# Fitting a nanobody to a MYND-type domain protein

The target, a MYND-type domain-containing protein from Sordariales: MPPPDFTSPTVFQTFNTIPSTTTPTPPSETYYLLAEIKENLSLTRPTLICSDLSSTSFALTWSDLHASPHASDVDFKGLGLKKGNCILLPNAKRTDSSDEVKQGKVVIPGAKDEWEAQSGLRVIPGKLAKVVEVGQDWEFVIEEGEGKCGNCGKEGGEEDLAKCTGCRGVGYCSKECQVEAWTEGGHKSACKIIKSFKEIWP

The starting nanobody: QVQLVESGGGLVQPGGSLRLSCVASGFLFSFSEMNWFRQAPGKEREFVAGVSRSGKSTYYADSVKGRFTVSRDDAKNTVYLQMNSLKPEDTGVYYCKREGKRPELELWGQGTQVTVSS

Structure prediction before any mutation:
């Protein structure tokens, strides 16, 4: 299934355009907050600083129903929540500003060990610019892989072209073409993103 | 946004040189075969030079072989056209093109003017 339209500001929103947590009626269609992790400021509370599609910085935090979670409750390493990767959060909401919190934040709802399942949080390995490039050009990526070697452009049947085991999106006419594309043609930088998109939008 | 932007054109005397650049944005540049085309006034757009996605294969129209060199720098998302020994017949608008499997996947720049005149 193709990813959603990365050029749509109603589908891929920003910190300033997503609704408030106090909004009584949720939107009828799924939207996403896509942002790059810039810093991990988790001293006692789990807190990431992220930058969205408009380059707006915001805080991403975790809640528990009855208590503020400790930073050790979040498996940052195991989830891939590190600087240089992106988060994708469906139907994200922001808190309103208040005297205690001058700028709102995005709070991942749930309970320890259930945050991903309850929020739908995904991590996409790669910087925001590259993630957007893959998403905006998805038809080109999949069409150029069908029946053509991803490195040299030579045509063959789909069964004649070896696919990348990581992303399964691009075919190669030989092992040498696959290795060359992986090391010289830039496939390595995009492969993990392509795989993530196929897992998120099967 | 997915786009190509050419630059480096200008007015040059016969025998001179120019280096054109085409900066790509918004797509997987390293996955793309890139070509240069040109169009003289009143004529159809014609192929000039091309470079494979790996950069290892280059192609040239007979009229420019030995004078023009196409190359790419994937770190800068840029394809270049080095034009030497320029002739008045090289005059035209030079376009950068991303090749695609189908016409709707092809991408064109807006072009840069090259004028070779005494």

The site combines an acidic, largely helical stretch around target Phe140, a loop from Lys148 to Glu155, and a patch around Val170 and His187. Numbering is sequential along each chain, not an antibody scheme; residues cited from 130 upward are the target's, and lower numbers are the binder's. All structures and outcomes here are model predictions, and none comes from an experiment.

## The binding loops at the helical face

Problem: Binder Phe31 rests against target Val170, His187 and Ala190, while Gly100 grazes Phe140 and Glu144. What does F31Y/G100S do?

Solution: It ranks worse than the start. No reliable pose emerges, so contacts cannot explain why.

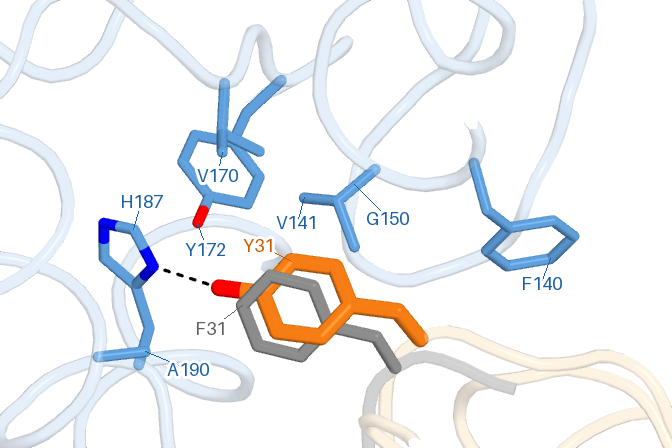
F31Y near target Val170 and His187, with the old side chain gray, the new one orange and target residues blue. Here and below, any dashes link polar atoms that lie close in one sampled model; some don't hold up in repeat predictions, and the text doesn't count them.

Problem: Ser32 lies just within reach of Phe140, as does Ser54 of Asn151 and Glu180. How does S32M/S54N fare?

Solution: The predicted effect is positive, and both swaps are kept. Met32 meets Asp137 and Phe140, while Asn54 hydrogen-bonds to the Asn151 backbone. Neighbouring CDR1 contacts also shift. Either longer side chain may bridge a gap that serine leaves open.

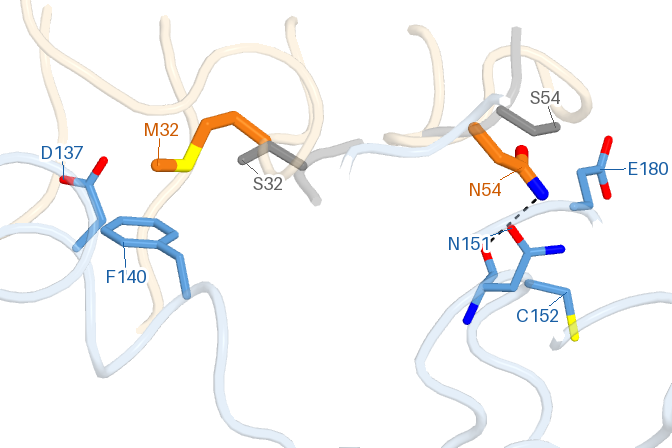
S32M/S54N with target Asp137, Phe140 and Asn151.

Problem: Phe27 skims Glu133, Gln136 and Asp137, and Arg102 forms a salt bridge with Glu139. What follows from F27W/R102H?

Solution: The design ranks far worse than the best design so far and cannot be placed reliably. Histidine, shorter and mostly neutral, may forfeit the bridge, or tryptophan may crowd the helix.

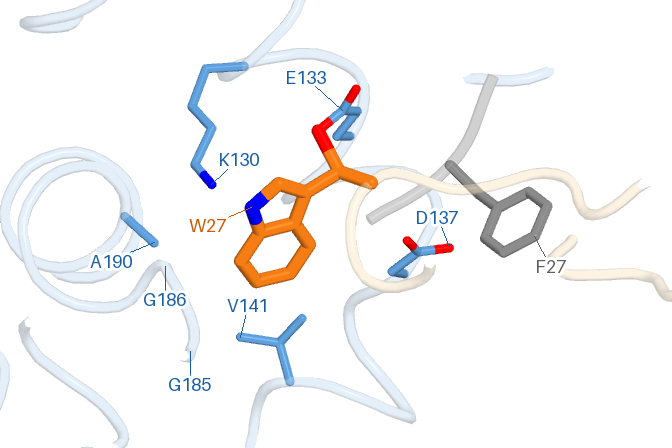
F27W beside target Glu133 and Asp137.

Problem: Phe31 now contacts Val141 and Gly186, and Arg98 leans on Phe140. What about F31L/R98P?

Solution: This is a much poorer predicted binder, with no dependable pose. Losing the ring could matter, as could proline's constraint on the CDR3 backbone.

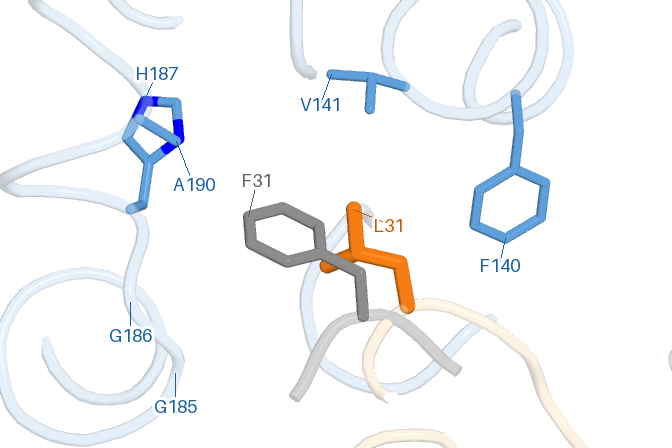
F31L near target Val141 and Gly186.

Problem: Arg53 pairs with Glu143, and Leu105 lies against Glu139 and Phe140. How does R53T/L105I compare?

Solution: It is far inferior by the score, and its placement is uncertain. Threonine cannot form a salt bridge, which may contribute, but isoleucine's different branching could too.

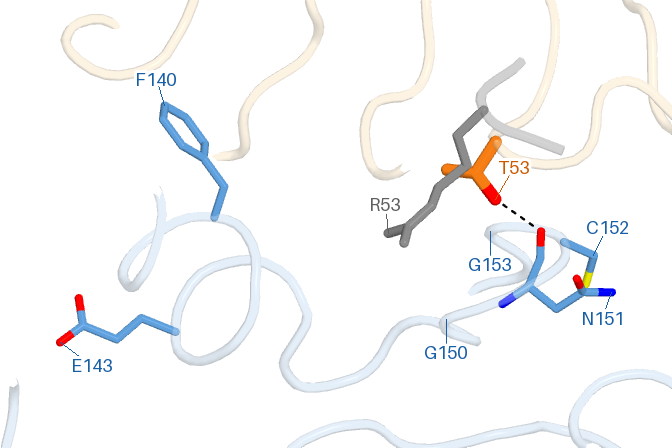
R53T with target Glu143 and Asn151.

Problem: Arg53 has the same partner, and Gly100 only brushes Phe140. What does R53H/G100W bring?

Solution: The predicted effect is strongly negative. With no trustworthy pose, lost charge and added bulk are only suspects.

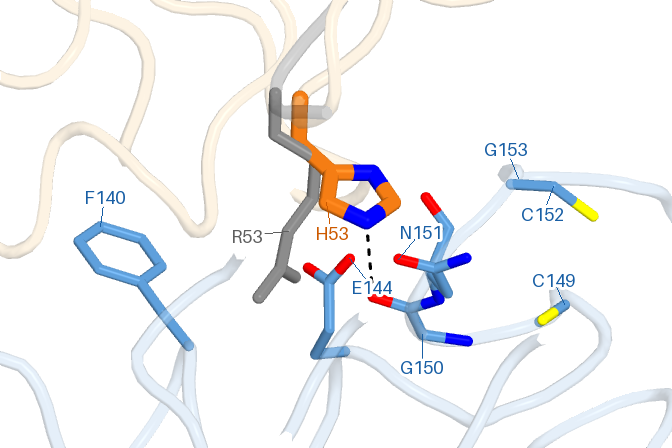
R53H near target Glu144 and Cys149 to Gly153.

Problem: Phe27 sits loosely by Glu133, Gln136 and Asp137, while Phe31 meets Val141 and Gly186. How does F27N/F31L rank?

Solution: It ranks far worse, without a settled pose. Both Leu31 designs fare badly, hinting that the ring matters, though neither isolates it.

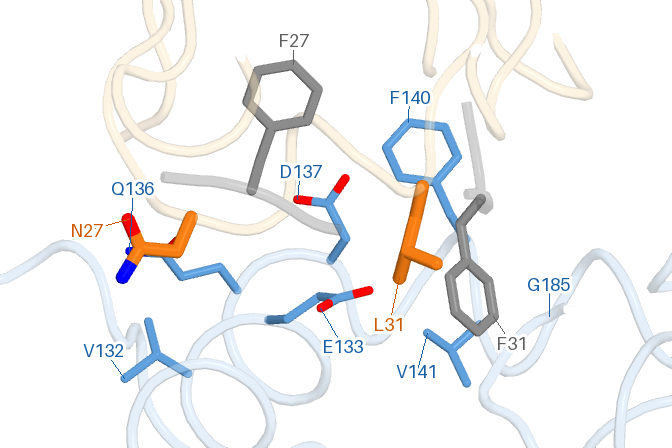
F27N/F31L with target Glu133, Asp137 and Val141.

Problem: Gly100 grazes Phe140, and Leu105 covers Glu139 and Phe140. What happens with G100N/L105F?

Solution: A much poorer predicted binder results. Its geometry is unresolved, but two enlarged residues might crowd Phe140.

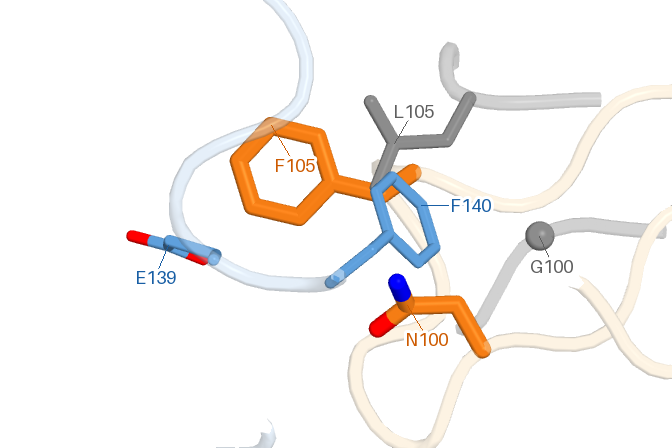
G100N/L105F beside target Glu139 and Phe140.

## CDR1 and its neighbours

Problem: Phe27 makes only glancing contact with Glu133, Gln136 and Asp137, and Glu33 has no steady partner. What does F27L/E33D do?

Solution: It ranks far better and becomes the best design so far. Leu27 settles against Asp137, while Asp33 just reaches Lys148 and Gly153. Binder Val2 gains contact with Gln136, Leu28 trades Asp137 for Val141, and Phe31 trades Gly186 for Val170. The smaller side chains may let CDR1 reseat, though neither swap earns sole credit.

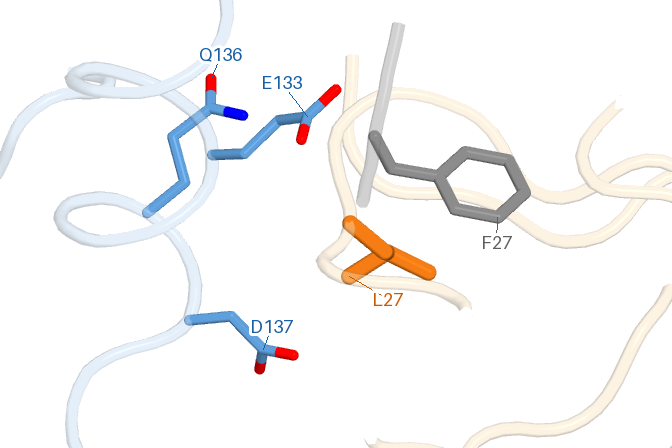
F27L with target Glu133, Gln136 and Asp137.

Problem: Phe31 now nestles among Val141, Val170 and Ala190, and Gly100 skims Phe140 and Glu144. What about F31V/G100L?

Solution: The design is far inferior by the score and lacks a credible pose. Valine may underfill the nonpolar patch, or leucine may be too large at position 100.

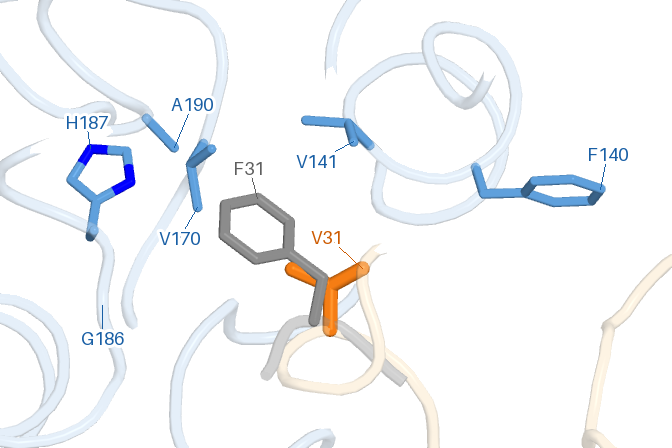
F31V among target Val141, Val170 and Ala190.

Problem: Phe31 occupies that same patch, while Asn54 touches Asn151 and Cys152 and shares a backbone hydrogen bond with Asn151. How does F31Y/N54G fare?

Solution: The predicted effect is negative. Tyr31 keeps Val170 and hydrogen-bonds to His187, but Gly54 hardly reaches Asn151, and Arg53 loses its bond to the Cys149 backbone. A looser hold on the target loop plausibly outweighs the new bond.

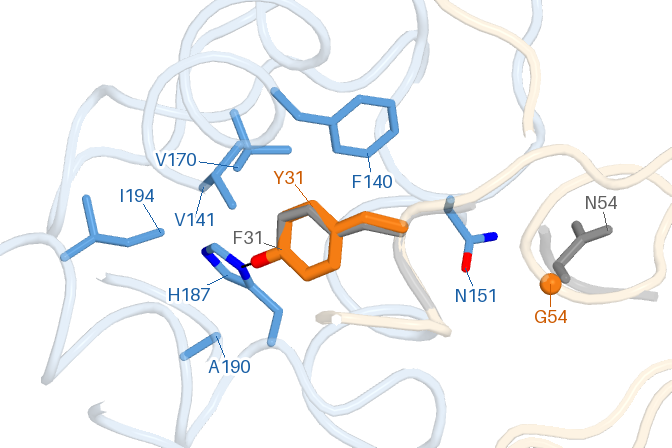
F31Y/N54G with target Asn151, Val170 and His187.

## The cysteine loop and the surrounding helices

Problem: Leu27 contacts Asp137. Arg53 pairs with Glu144, bonds to the Cys149 backbone and runs along Gly150 to Gly153. What comes of L27M/R53L?

Solution: It is a poorer predicted binder. Met27 merely brushes the helix, Gly26 loses its bond to Gln136, and Leu53 retains only Asn151. A new salt bridge from Asp33 to Lys148 apparently cannot compensate.

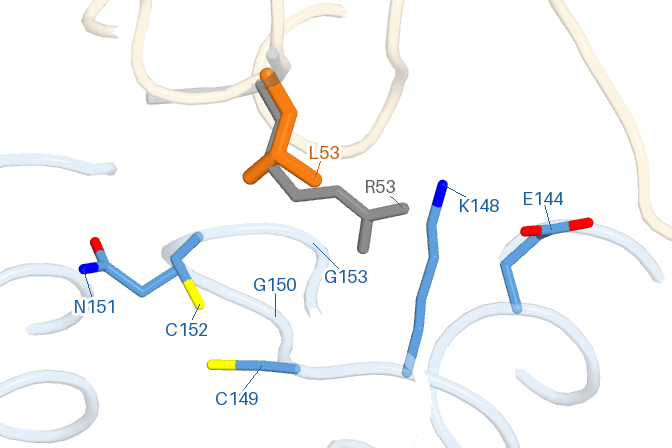
R53L beside target Glu144 and Lys148 to Gly153.

Problem: The Gly26 backbone hydrogen-bonds to Gln136, and Gly100 lightly touches Phe140 and Glu144. How does G26L/G100I compare?

Solution: It ranks far worse, with no reliable placement. Either position may need little bulk or a flexible backbone.

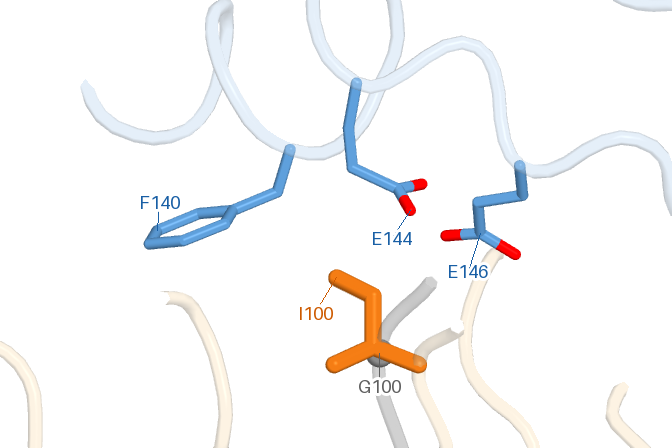
G100I near target Phe140, Glu144 and Glu146.

Problem: Ser52 grazes Cys152, and Leu105 spans Glu139, Phe140 and Glu143. What does S52Y/L105M do?

Solution: By the score, it is inferior. Tyr52 takes over contacts with Cys152 and Gly153 from Arg53, which also loses its Cys149 bond, and Met105 gives up Glu143. Tyrosine may be displacing a more useful neighbour.

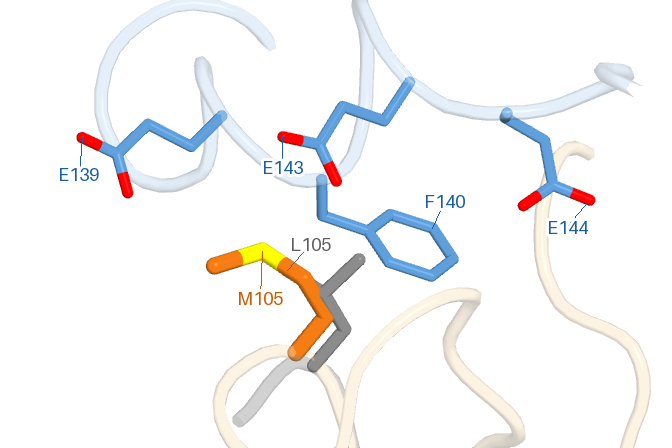
L105M with target Glu139, Phe140 and Glu143.

Problem: Leu28 lies among Lys130, Glu133, Val134 and Val141, and Asn54 holds Asn151 and Cys152. What about L28T/N54S?

Solution: The predicted effect is strongly negative. No pose is dependable, but shorter side chains could leave gaps at both sites.

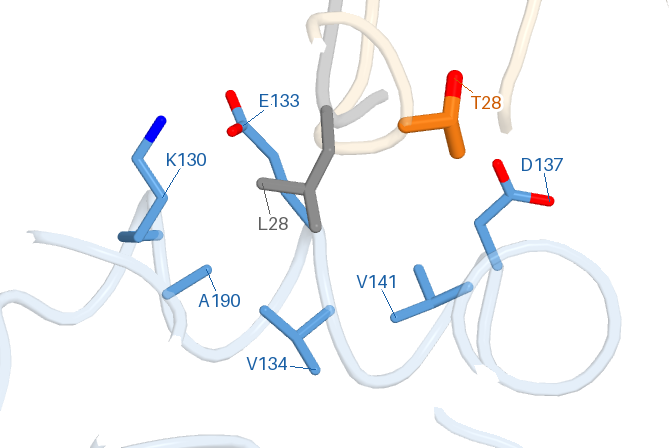
L28T laid onto the earlier design's pose, near target Lys130, Val134 and Val141.

Problem: Phe31 contacts Val141, Val170 and Ala190, and Gly100 skims Phe140 and Glu144. How does F31Y/G100S fare on the best design so far?

Solution: This time it ranks better, and both swaps are kept. Tyr31 touches both valines and hydrogen-bonds to His187. Ser100 meets Phe140 and bonds to Glu144, while Lys101 gains a salt bridge with Glu155 and Arg53 loses its own with Glu144. Since this pair ranks worse on the starting design, the intervening swaps probably help position the new hydroxyls.

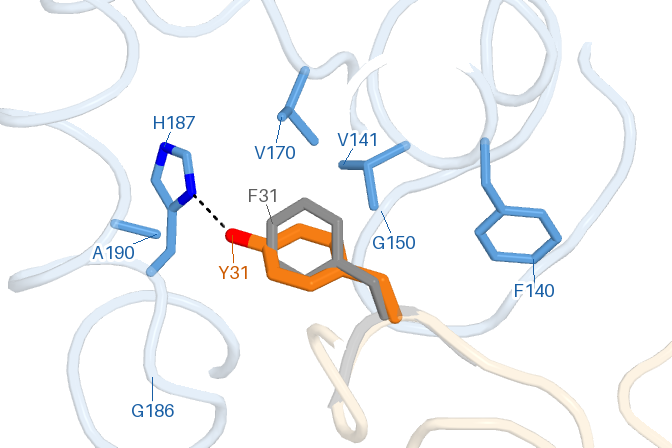
F31Y with target Val141, Val170 and His187.

Problem: Arg53 bonds to the Cys149 backbone and lines Asn151 to Gly153, close to the like-charged Lys148. Arg98 pairs with Asp137 and leans on Phe140. What follows from R53N/R98Q?

Solution: The result is a much poorer predicted binder, with no clear pose. Losing arginine's reach and charge likely costs more than any relief from repulsion.

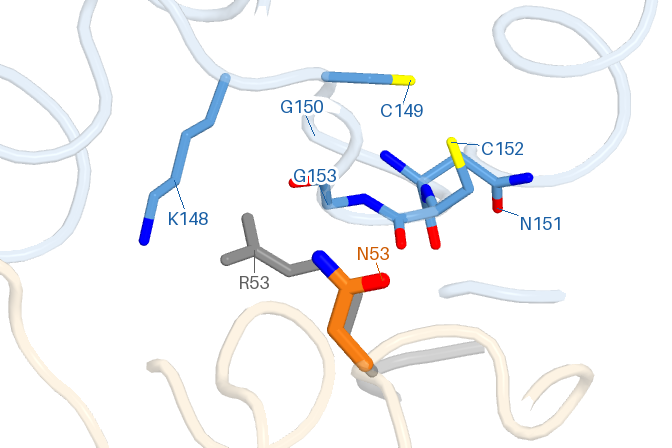
R53N laid onto the earlier design's pose, beside target Lys148 to Gly153.

## The whole interface

The best design overall carries F27L/F31Y/S32M/E33D/S54N/G100S. It ranks far better than the start, and its interface is predicted with moderate confidence.

Its sequence: QVQLVESGGGLVQPGGSLRLSCVASGLLFSYMDMNWFRQAPGKEREFVAGVSRNGKSTYYADSVKGRFTVSRDDAKNTVYLQMNSLKPEDTGVYYCKRESKRPELELWGQGTQVTVSS

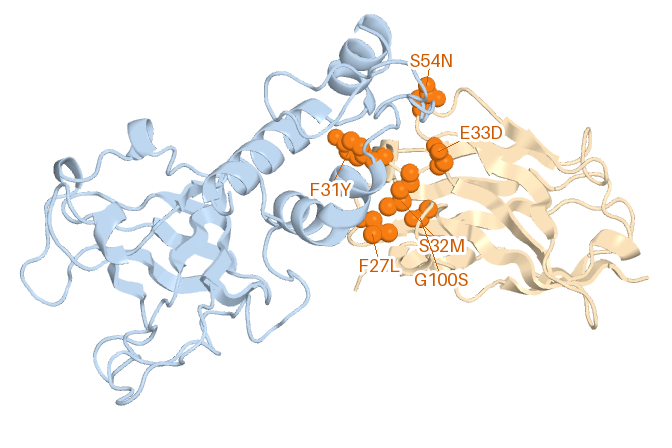
The final complex, with the target pale blue, the binder pale orange and side chains that differ from the start as orange spheres.

The predictions favor aliphatic side chains on the target's helical face: binder Leu27 at Asp137, Leu28 at Val134 and Val141, and Met32 and Leu105 at Phe140. They prefer an aromatic ring at position 31 and a small residue at 100, with Tyr31 and Ser100 adding hydrogen bonds once the other kept swaps are present.

They also favor Arg53 and Asn54 bonding to the backbone of the target loop, and positive charge facing its acids: Arg98 at Asp137, and Arg102 at Glu139 and Glu143. They disfavor replacing these arginines, shrinking positions 28, 31 or 54, and adding bulk at 100. Because every swap comes paired with another, these single-position preferences remain inferences.